# Mutating a nanobody against an eCIS core domain-containing protein

The starting design was a 121-residue nanobody (VHH) that could not be placed reliably on its target, an eCIS core domain-containing protein from Bacteroidota. All structures and binding changes described here were computed, and none was measured.

Target sequence: MKVRIKENSLLAKIAARKMKADKVAIVFGNTIHLHQTTRTEFLDNKEWVCHELKHVEQYKRNGFVVFICKYLFDWLKNGYYNNKFEVEARRSELEIEKIKTTEFI

Starting nanobody: EVQLVESGGGLVQAGGFLRLSCELRGSTFSRGVTAWFRQAPGKEREFVAGMDFSGYSTEFVKGRFTISRDNAKSTVYLQMSSLKPEDTAIYFCARSRSSYLTGRPSGYAYWGRGTQVTVSS

This is the structural model for those sequences.
């Protein structure tokens, strides 16, 4: 699987303001957008990487627009933490072998 | 730099309640995520409750524990009700400056020393 990492992303900077956080990683399609964390720092946090890789898979599985709609619907119904896509991502955090089969571009 | 100070633990009878406090010192309180974990003897740390960037809270212990915050006091609270002997543990406050709210201890950079909660039958 090919996954793009974009450092100093404007999208992630905007997300950081809304999330009131310093360090942010946010997935948009096949790209992990970073704010205040470098590619190297992010990739060293293997559990966080696996979490975000699951979101890339969810985009691929559902399609870009459909995933966003499903995510927002579930978020309205169950909240952020209990969103079924977030639950799935947290369950994937120990699937470290997926990092080895991922090409980060 | 960032320091977390837990308080409010103690001995309580089953069915009772306690409110734990976690005071954040040093860093901007309103940024990042905060979580409560607990650890019973011989067990791994277990997620109890967390508060994300928007103030949305979640809890693992269904309907008995509520997390809240007071920005003016730089304090996060864990309100525990209907306490049971199996809730006996050391309760830890944990914090990350990232937006990553997780049930895994490895996701948190800052930890308090913990406060003991003992629930007698």
């Amino acid at each position: 699987m090919k996954v793009r990492i974009k450092e100093n992303s404007l999208l992630a900077k905007i997300a950081a303001r809304k999330m009131k956080a310093d360090k942010v990683a946010i997935v948009f399609g096949n790209t992990i957008h970073l704010h205040q964390t470098t590619r190297t720092e992010f990739l060293d946090n293997k559990e966080w990487v696996c979490h975000e890789l699951k979101h890339v898979e969810q985009y691929k599985r559902n399609g870009f627009v459909v995933f966003i709609c499903k995510y927002l619907f579930d978020w309205l119904k169950n909240g952020y933490y209990n969103n079924k896509f977030e639950v799935e991502a947290r369950r994937s955090e120990l699937e470290i072998e997926k990092i080895k089969t991922t090409e980060f571009i | 730099e960032v320091q977390l100070v837990e308080s409010g633990g103690g001995l309580v009878q089953a069915g009772g309640f306690l409110r734990l406090s976690c005071e954040l010192r040093g860093s901007t309180f309103s940024r990042g995520v905060t979580a409560w974990f607990r650890q019973a003897p011989g067990k791994e740390r277990e997620f109890v409750a967390g508060m994300d960037f928007s103030g949305y809270s979640t809890e693992f212990v269904k309907g008995r524990f509520t997390i809240s915050r007071d920005n003016a006091k730089s304090t996060v609270y864990l309100q525990m009700s209907s306490l049971k002997p199996e809730d006996t543990a050391i309760y830890f406050c944990a914090r990350s400056r990232s937006s990553y709210l997780t049930g895994r201890p490895s996701g948190y950079a800052y930890w308090g020393r913990g406060t003991q909660v003992t629930v007698s039958s």

Numbering runs sequentially along each chain, without an antibody scheme. Residues belong to the binder unless marked as the target's. Each mutant was built from, and compared with, the best design up to that point, called the working design.

## The binder's CDR loops

The first mutant, p.Ser99Arg/p.Leu101Ile/p.Ser106Ala, changed three CDR3 residues whose partners were unknown. Placed in the working design, it shifted predicted binding unfavorably. Its pose was also uncertain, so contacts could not explain why.

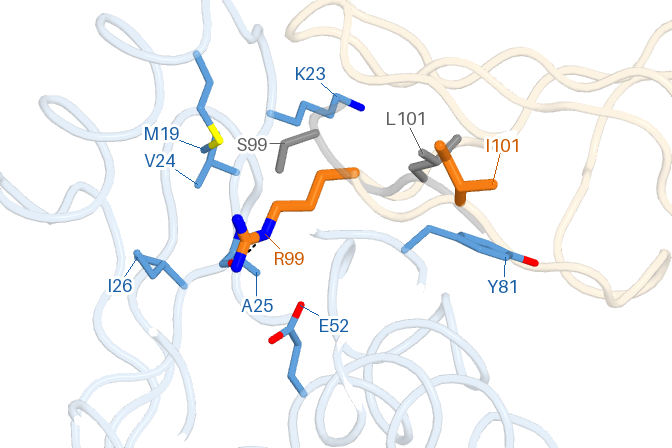
Mutations p.Ser99Arg/p.Leu101Ile near target Met19, Lys23 and Tyr81, with old side chains gray, new ones orange and target residues blue. Each close-up shows one of several predicted models, with close polar atoms joined by dashes; a bond that most other predictions lack is treated as absent in the text.

Next came p.Arg104Ser/p.Ser106Asp, again at positions with no assignable contacts: modelled binding deteriorated. The pair made CDR3 more negative, but without a trustworthy pose, charge was only a possible cause.

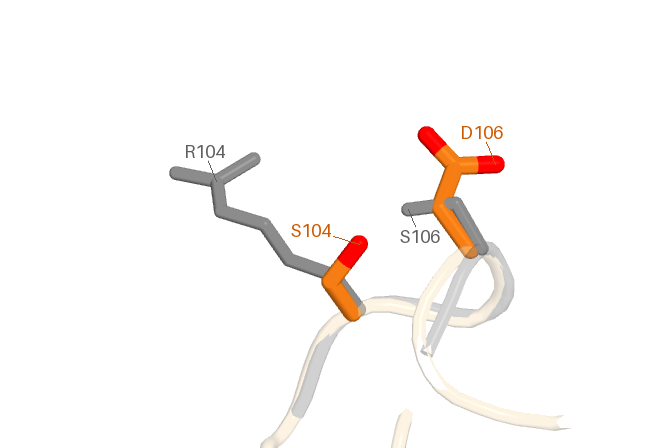
Mutations p.Arg104Ser/p.Ser106Asp, with the old binder laid onto the new pose and no target residue close enough to draw.

With p.Leu101Ile alone, binding was expected to decrease relative to the working design. Moving the side chain's branch closer to the backbone left the placement unresolved.

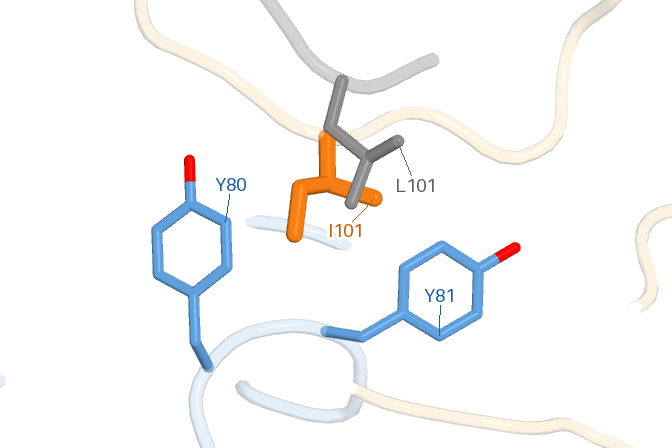
Mutation p.Leu101Ile beside target Tyr80 and Tyr81.

For this binder, p.Gly32Pro/p.Ser98Phe, in CDR1 and CDR3, was predicted to hinder binding. Proline restricts the backbone and phenylalanine adds bulk, but no dependable structure showed whether either mattered.

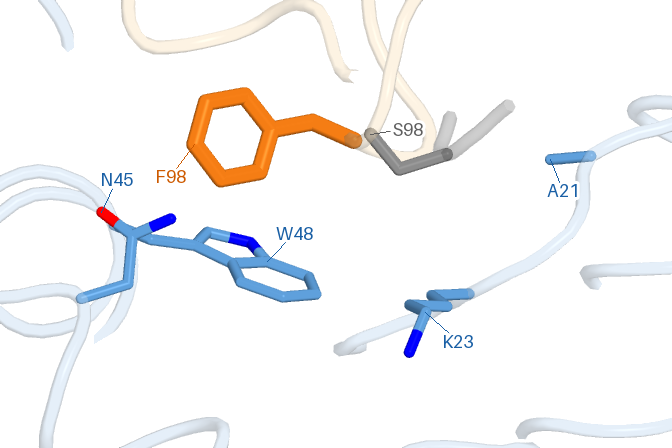
Mutation p.Ser98Phe near target Ala21, Lys23, Asn45 and Trp48.

The mutant p.Thr58Leu/p.Leu101Met altered CDR2 and CDR3. It bound worse in the model than the working design, still the starting sequence, and its position remained too uncertain to interpret.

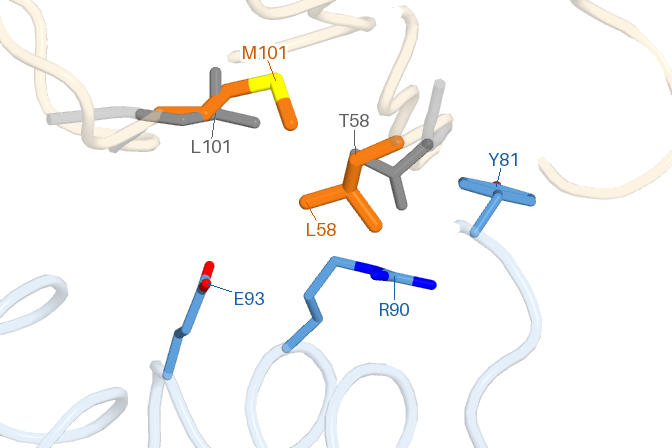
Mutations p.Thr58Leu/p.Leu101Met near target Tyr81, Arg90 and Glu93, with the old binder laid onto the new pose.

In p.Val33Leu/p.Leu101Ile, two aliphatic residues without established partners were exchanged. Computed binding moved upward, and this became the working design. A credible pose appeared, with Ile101 against target Tyr80 and Tyr81, while Leu33 made no consistent target contact. Since p.Leu101Ile had fared worse alone, Leu33 evidently made the difference in this background, perhaps by shaping the loops around it.

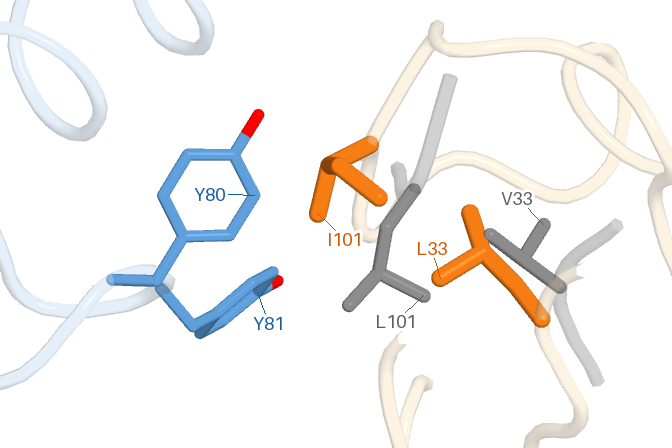
Mutations p.Val33Leu/p.Leu101Ile with target Tyr80 and Tyr81.

## Around target Glu47, Trp48 and Glu93

The mutant p.Asp52Tyr/p.Arg104Glu replaced Asp52, which grazed target Tyr80, and Arg104, which lay along target Glu47, Glu93 and Leu94 and formed a salt bridge to Glu47. It shifted predicted binding very unfavorably, and the defined pose was lost. Placing a carboxylate beside two glutamates plausibly caused repulsion, though the bulky tyrosine may have contributed.

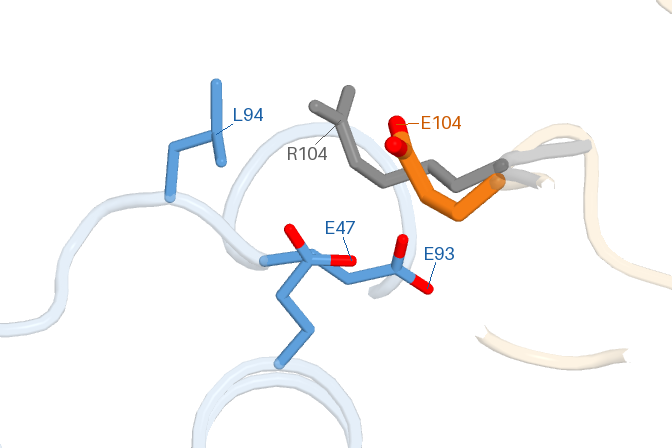
Mutation p.Arg104Glu laid onto the earlier pose, near target Glu47, Glu93 and Leu94.

Before p.Ser30Tyr/p.Tyr56Ile/p.Ser98Gly, Ser30 brushed target Lys20, Tyr56 brushed target Trp75, and Ser98 rested on target Lys23 and Trp48. Modelled binding deteriorated. Tyr30 made only glancing contacts, Ile56 had no stable partner, and Gly98 hardly reached the serine's neighbors. Arg31 and Gly32 lost polar links to the target's Lys20 to Asp22 loop. Closer Asp52 packing and a new salt bridge from Arg95 to target Asp22 apparently did not compensate.

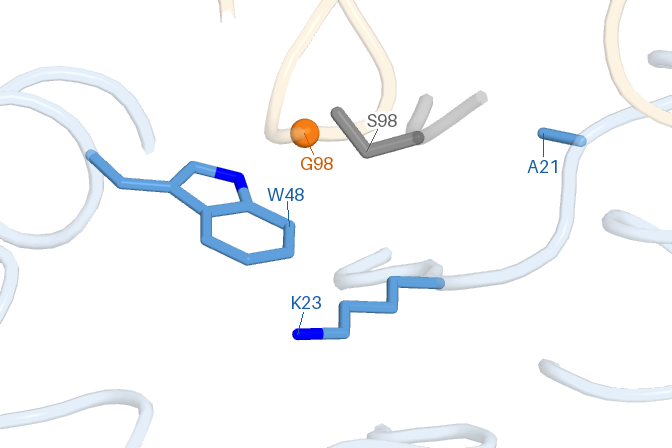
Mutation p.Ser98Gly near target Ala21, Lys23 and Trp48.

The single mutation p.Tyr100Trp replaced a ring that sat against target Trp48, His51 and Glu93 and hydrogen-bonded to that glutamate. Binding was expected to increase greatly, and the mutation was carried forward. Trp100 kept those contacts, reached target Glu47 and added a hydrogen bond to target His51. Elsewhere, Asp52 engaged target Tyr80, including its backbone, and Tyr56 met target Asn78. The larger indole probably filled the site better while still offering a hydrogen-bond donor, and may have helped seat CDR2.

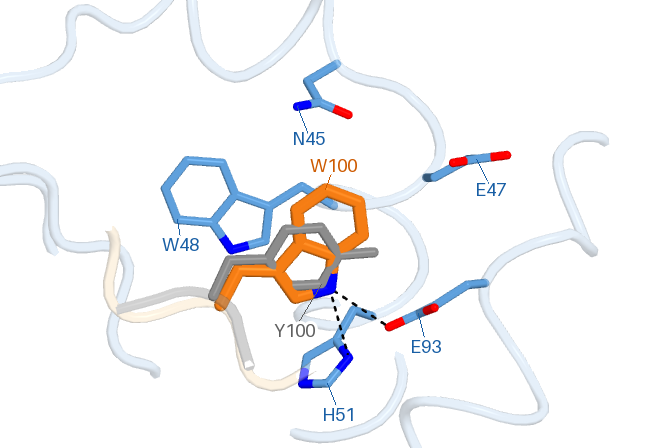
Mutation p.Tyr100Trp among target Glu47, Trp48, His51 and Glu93.

In p.Gly103Asp/p.Arg104Leu, a glycine just within reach of target Arg90 changed along with the arginine bridging to target Glu47. The pair was predicted to be roughly neutral for binding and was not kept. Asp103 formed a salt bridge with target Arg90 and a hydrogen bond to target Tyr81, while Leu104 touched target Glu47 and Glu93 without a charge. One ion pair may have offset the loss of the other.

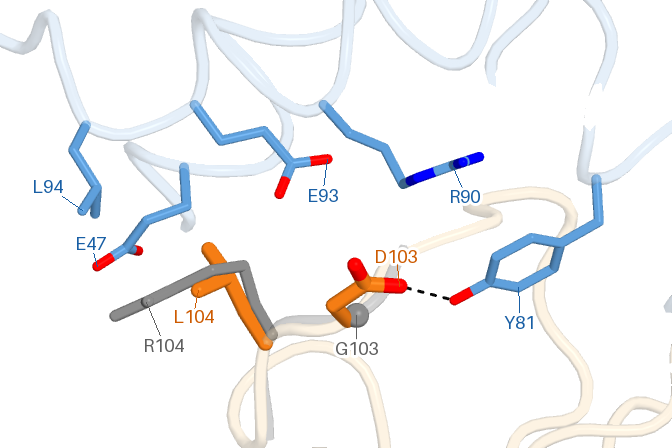
Mutations p.Gly103Asp/p.Arg104Leu near target Glu47, Tyr81, Arg90 and Glu93.

## Between target Met19 and the Tyr80 and Tyr81 pair

The mutant p.Met51Leu/p.Ser99Tyr changed Met51, which skimmed target Tyr81, and Ser99, which nestled against target Met19 and Val24 and hydrogen-bonded to the target backbone at Lys23 and Ala25. It bound far worse in the model. Leu51 had no lasting contact, Tyr99 lost target Val24 and Ala25 while picking up Ala21, and the recent CDR2 gains vanished. Tyrosine was probably too large for the serine's place beside the target strand, although neither mutation was tried alone.

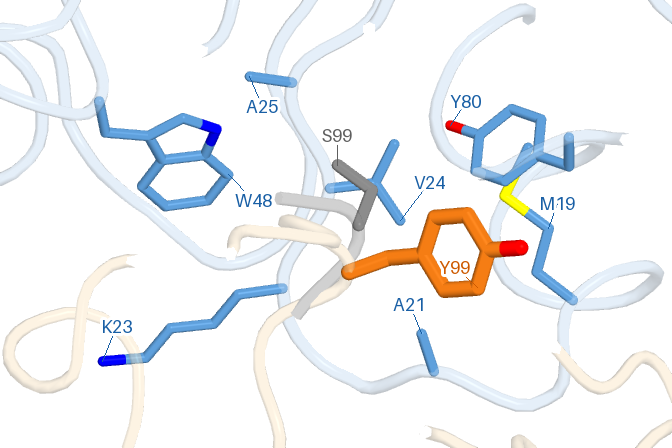
Mutation p.Ser99Tyr near target Met19, Ala21, Lys23, Val24 and Ala25.

With p.Phe53Trp/p.Trp100Tyr/p.Ile101Leu, two earlier mutations were reversed, and Phe53, which leaned on target Met19 and Tyr80, was enlarged. Computed binding moved sharply downward. Trp53 and Leu101 kept their predecessors' partners, but Tyr100 lost target Glu47 and the hydrogen bond to target His51, and CDR2 loosened again. Losing Trp100 likely explained much of this, given its effect in isolation.

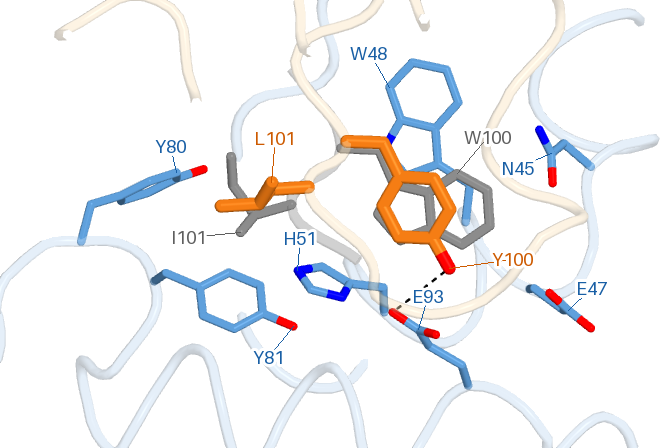
Mutations p.Trp100Tyr/p.Ile101Leu near target Trp48, His51, Tyr80, Tyr81 and Glu93.

The mutation p.Ile101Phe put a ring where isoleucine touched target Tyr80 and Tyr81. It left predicted binding about where it was, so Ile101 stayed. Phe101 met the same tyrosines, while Tyr56, Ser57 and Trp100 each gave up an interaction. The site seemed to accommodate a larger hydrophobe without rewarding it.

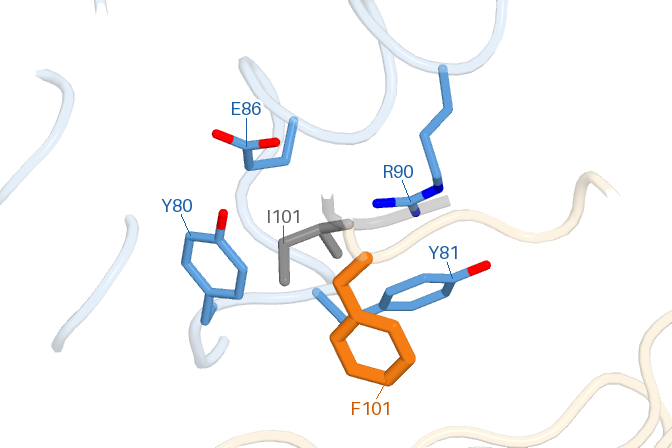
Mutation p.Ile101Phe beside target Tyr80, Tyr81, Glu86 and Arg90.

## Along the flanks of CDR3

The mutant p.Ser98Arg/p.Ile101Met/p.Arg104His replaced residues facing, respectively, the target's Lys23 and Trp48, its tyrosine pair, and its acidic patch around Glu47. Modelled binding deteriorated severely, and the binder could no longer be placed with confidence. Arg98 may have crowded or repelled target Lys23, and a mostly neutral histidine would be a poor salt-bridge partner, but the effects could not be separated.

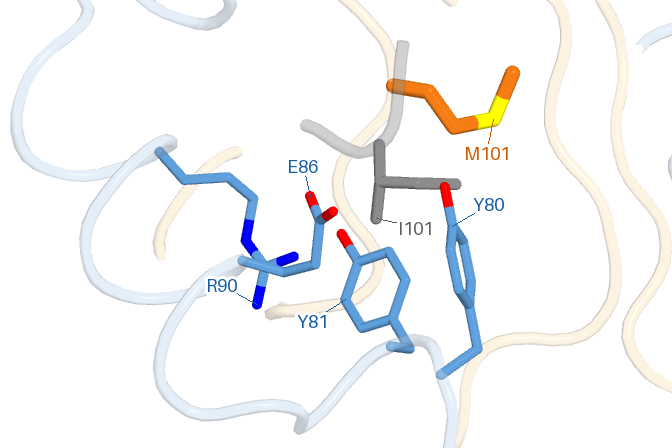
Mutation p.Ile101Met with target Tyr80, Tyr81, Glu86 and Arg90.

In p.Ser106Asn, the old serine hydrogen-bonded to target Glu47. Binding was expected to stay about level, and the working design was unchanged. Asn106 bonded to target Asn45 instead, apparently an even exchange.

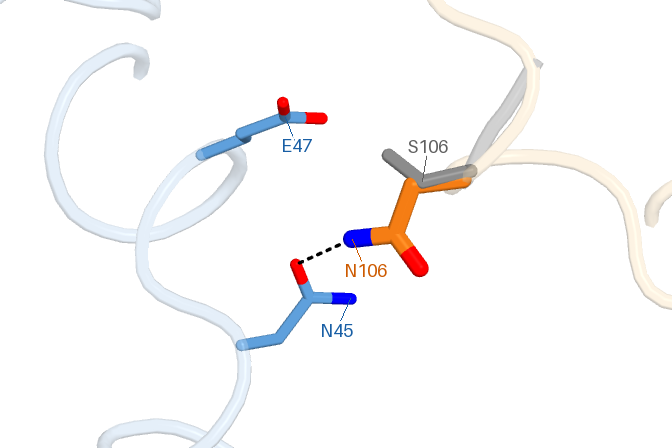
Mutation p.Ser106Asn near target Asn45 and Glu47.

The pair p.Ser98Gly/p.Tyr108Gly removed the side chain touching target Lys23 and Trp48 and the tyrosine hydrogen-bonded to target Tyr81. It was predicted to hinder binding greatly, and no reliable pose remained. Besides removing contacts, two glycines may have made CDR3 too flexible.

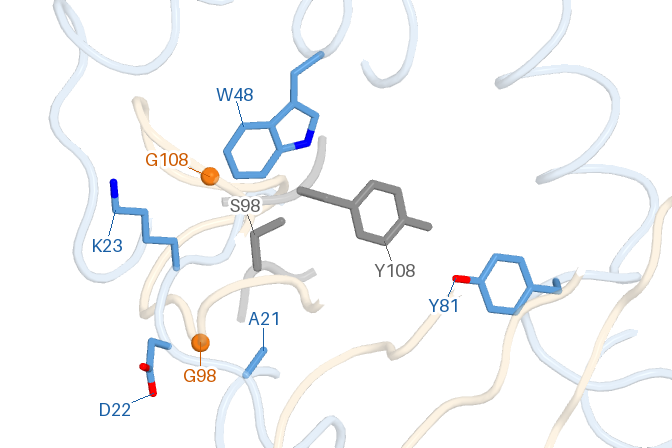
Mutations p.Ser98Gly/p.Tyr108Gly laid onto the earlier pose, near target Lys23, Trp48 and Tyr81.

## Where CDR1 and CDR2 meet the target

Before p.Ser30Thr/p.Asp52Glu/p.Phe53Leu, Ser30 grazed target Lys20, Asp52 touched both target tyrosines and bonded to the Tyr80 backbone, and Phe53 lay against target Met19 and Tyr80. The mutant bound about equally well in the model and was not adopted. Thr30 and Glu52 made only light contacts, Leu53 made no consistent ones, and Tyr56 and Ser57 lost interactions, while Ser54 gained target Lys20. The contacts did not explain why so much loss was tolerated.

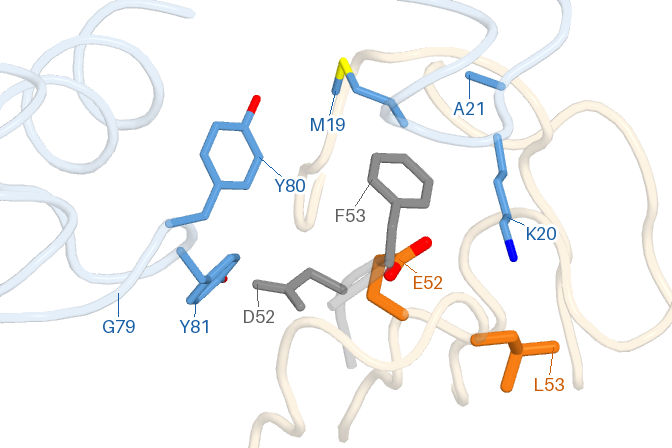
Mutations p.Asp52Glu/p.Phe53Leu near target Met19, Lys20, Tyr80 and Tyr81.

The mutant p.Ser54Ile/p.Ile101Gln/p.Arg104Lys changed an unengaged serine, the isoleucine on the target's tyrosine pair, and the arginine at target Glu47. Computed binding moved steeply downward. Ile54 reached target Trp75, and Gln101 added a bond to the target's Tyr81 backbone, but Lys104 formed no salt bridge, and Asp52, Trp100 and Tyr108 lost hydrogen bonds. Burying a polar amide may have been costly, and lysine may have lacked arginine's reach.

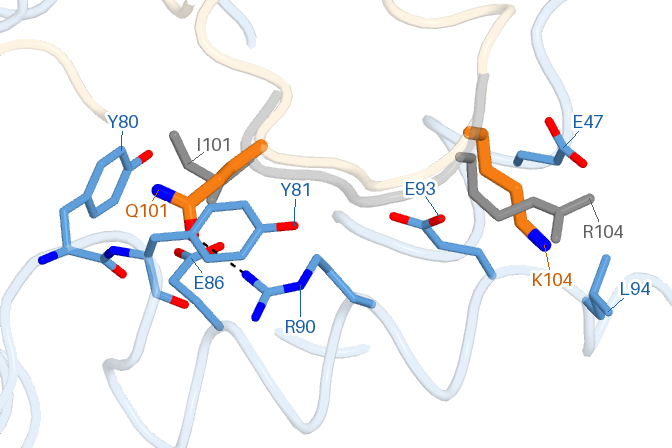
Mutations p.Ile101Gln/p.Arg104Lys near target Glu47, Tyr80, Tyr81 and Glu93.

In p.Gly32Phe/p.Ser54Met/p.Arg97Lys, the old glycine shared a backbone hydrogen bond with target Lys20, and the serine had no regular partner. Arg97 paired with the target backbone at Asp22 and Lys23 and formed a salt bridge to that aspartate. The combination shifted predicted binding favorably and became the working design. The backbone bonds survived, Phe32 settled against target Met19, Ala21 and Tyr80, Met54 covered target Trp75 and Tyr80, and Leu33 reached target Tyr81. This nonpolar packing probably outweighed the loss of salt bridges from positions 31 and 97 to target Asp22, and the closeness of Lys97 to the like-charged target Lys23. No single mutation could be credited.

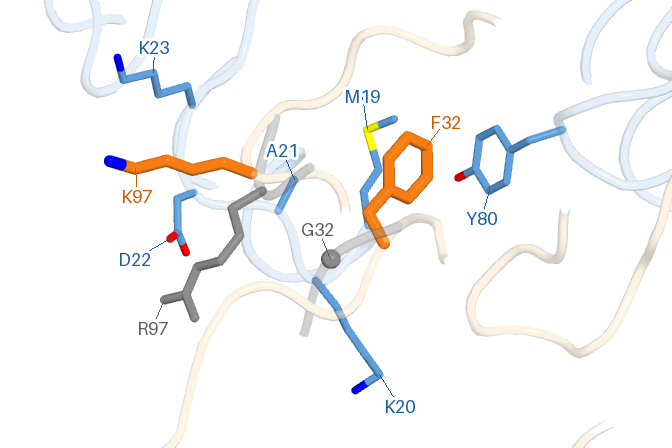
Mutations p.Gly32Phe/p.Arg97Lys near target Met19, Lys20, Ala21, Asp22, Lys23 and Tyr80.

## The whole interface

The best design overall carried p.Gly32Phe/p.Val33Leu/p.Ser54Met/p.Arg97Lys/p.Tyr100Trp/p.Leu101Ile. It had a confidently modelled interface and was predicted to bind far better than the start.

Final nanobody: EVQLVESGGGLVQAGGFLRLSCELRGSTFSRFLTAWFRQAPGKEREFVAGMDFMGYSTEFVKGRFTISRDNAKSTVYLQMSSLKPEDTAIYFCARSKSSWITGRPSGYAYWGRGTQVTVSS

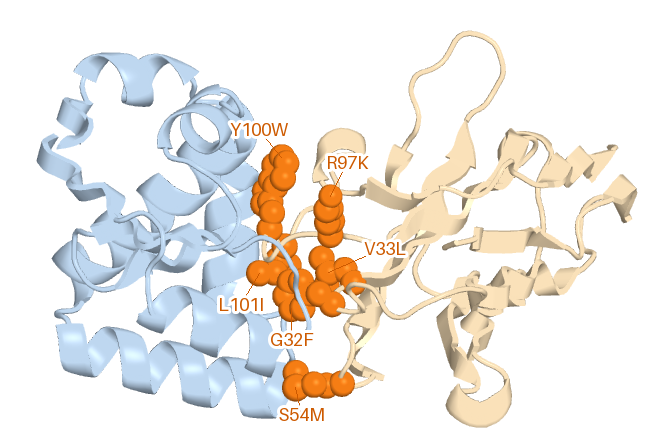
The final complex, with the target pale blue, the binder pale orange and side chains that differ from the start as orange spheres.

The predictions most clearly favored tryptophan at 100, combining broad packing around target Trp48 with hydrogen bonds to target His51 and Glu93. Beside it, they favored isoleucine or phenylalanine at 101 against target Tyr80 and Tyr81, with Leu33 present. Small serines at 98 and 99 suited the stretch where CDR3 paired with the target backbone, and Arg104 complemented target Glu47. Large nonpolar side chains at 32 and 54, favored together with Lys97, extended the interface over target Met19, Trp75 and Tyr80. Positions 30, 52, 53 and 106 tolerated some conservative changes.

The predictions argued against bulk at 98 or 99, glycine at 98 and 108, glutamine at 101 and negative charge at 104, although each warning came from combined mutations. Overall, they favored adding nonpolar contact while preserving the backbone pairing, whereas trading one polar interaction for another brought no gain.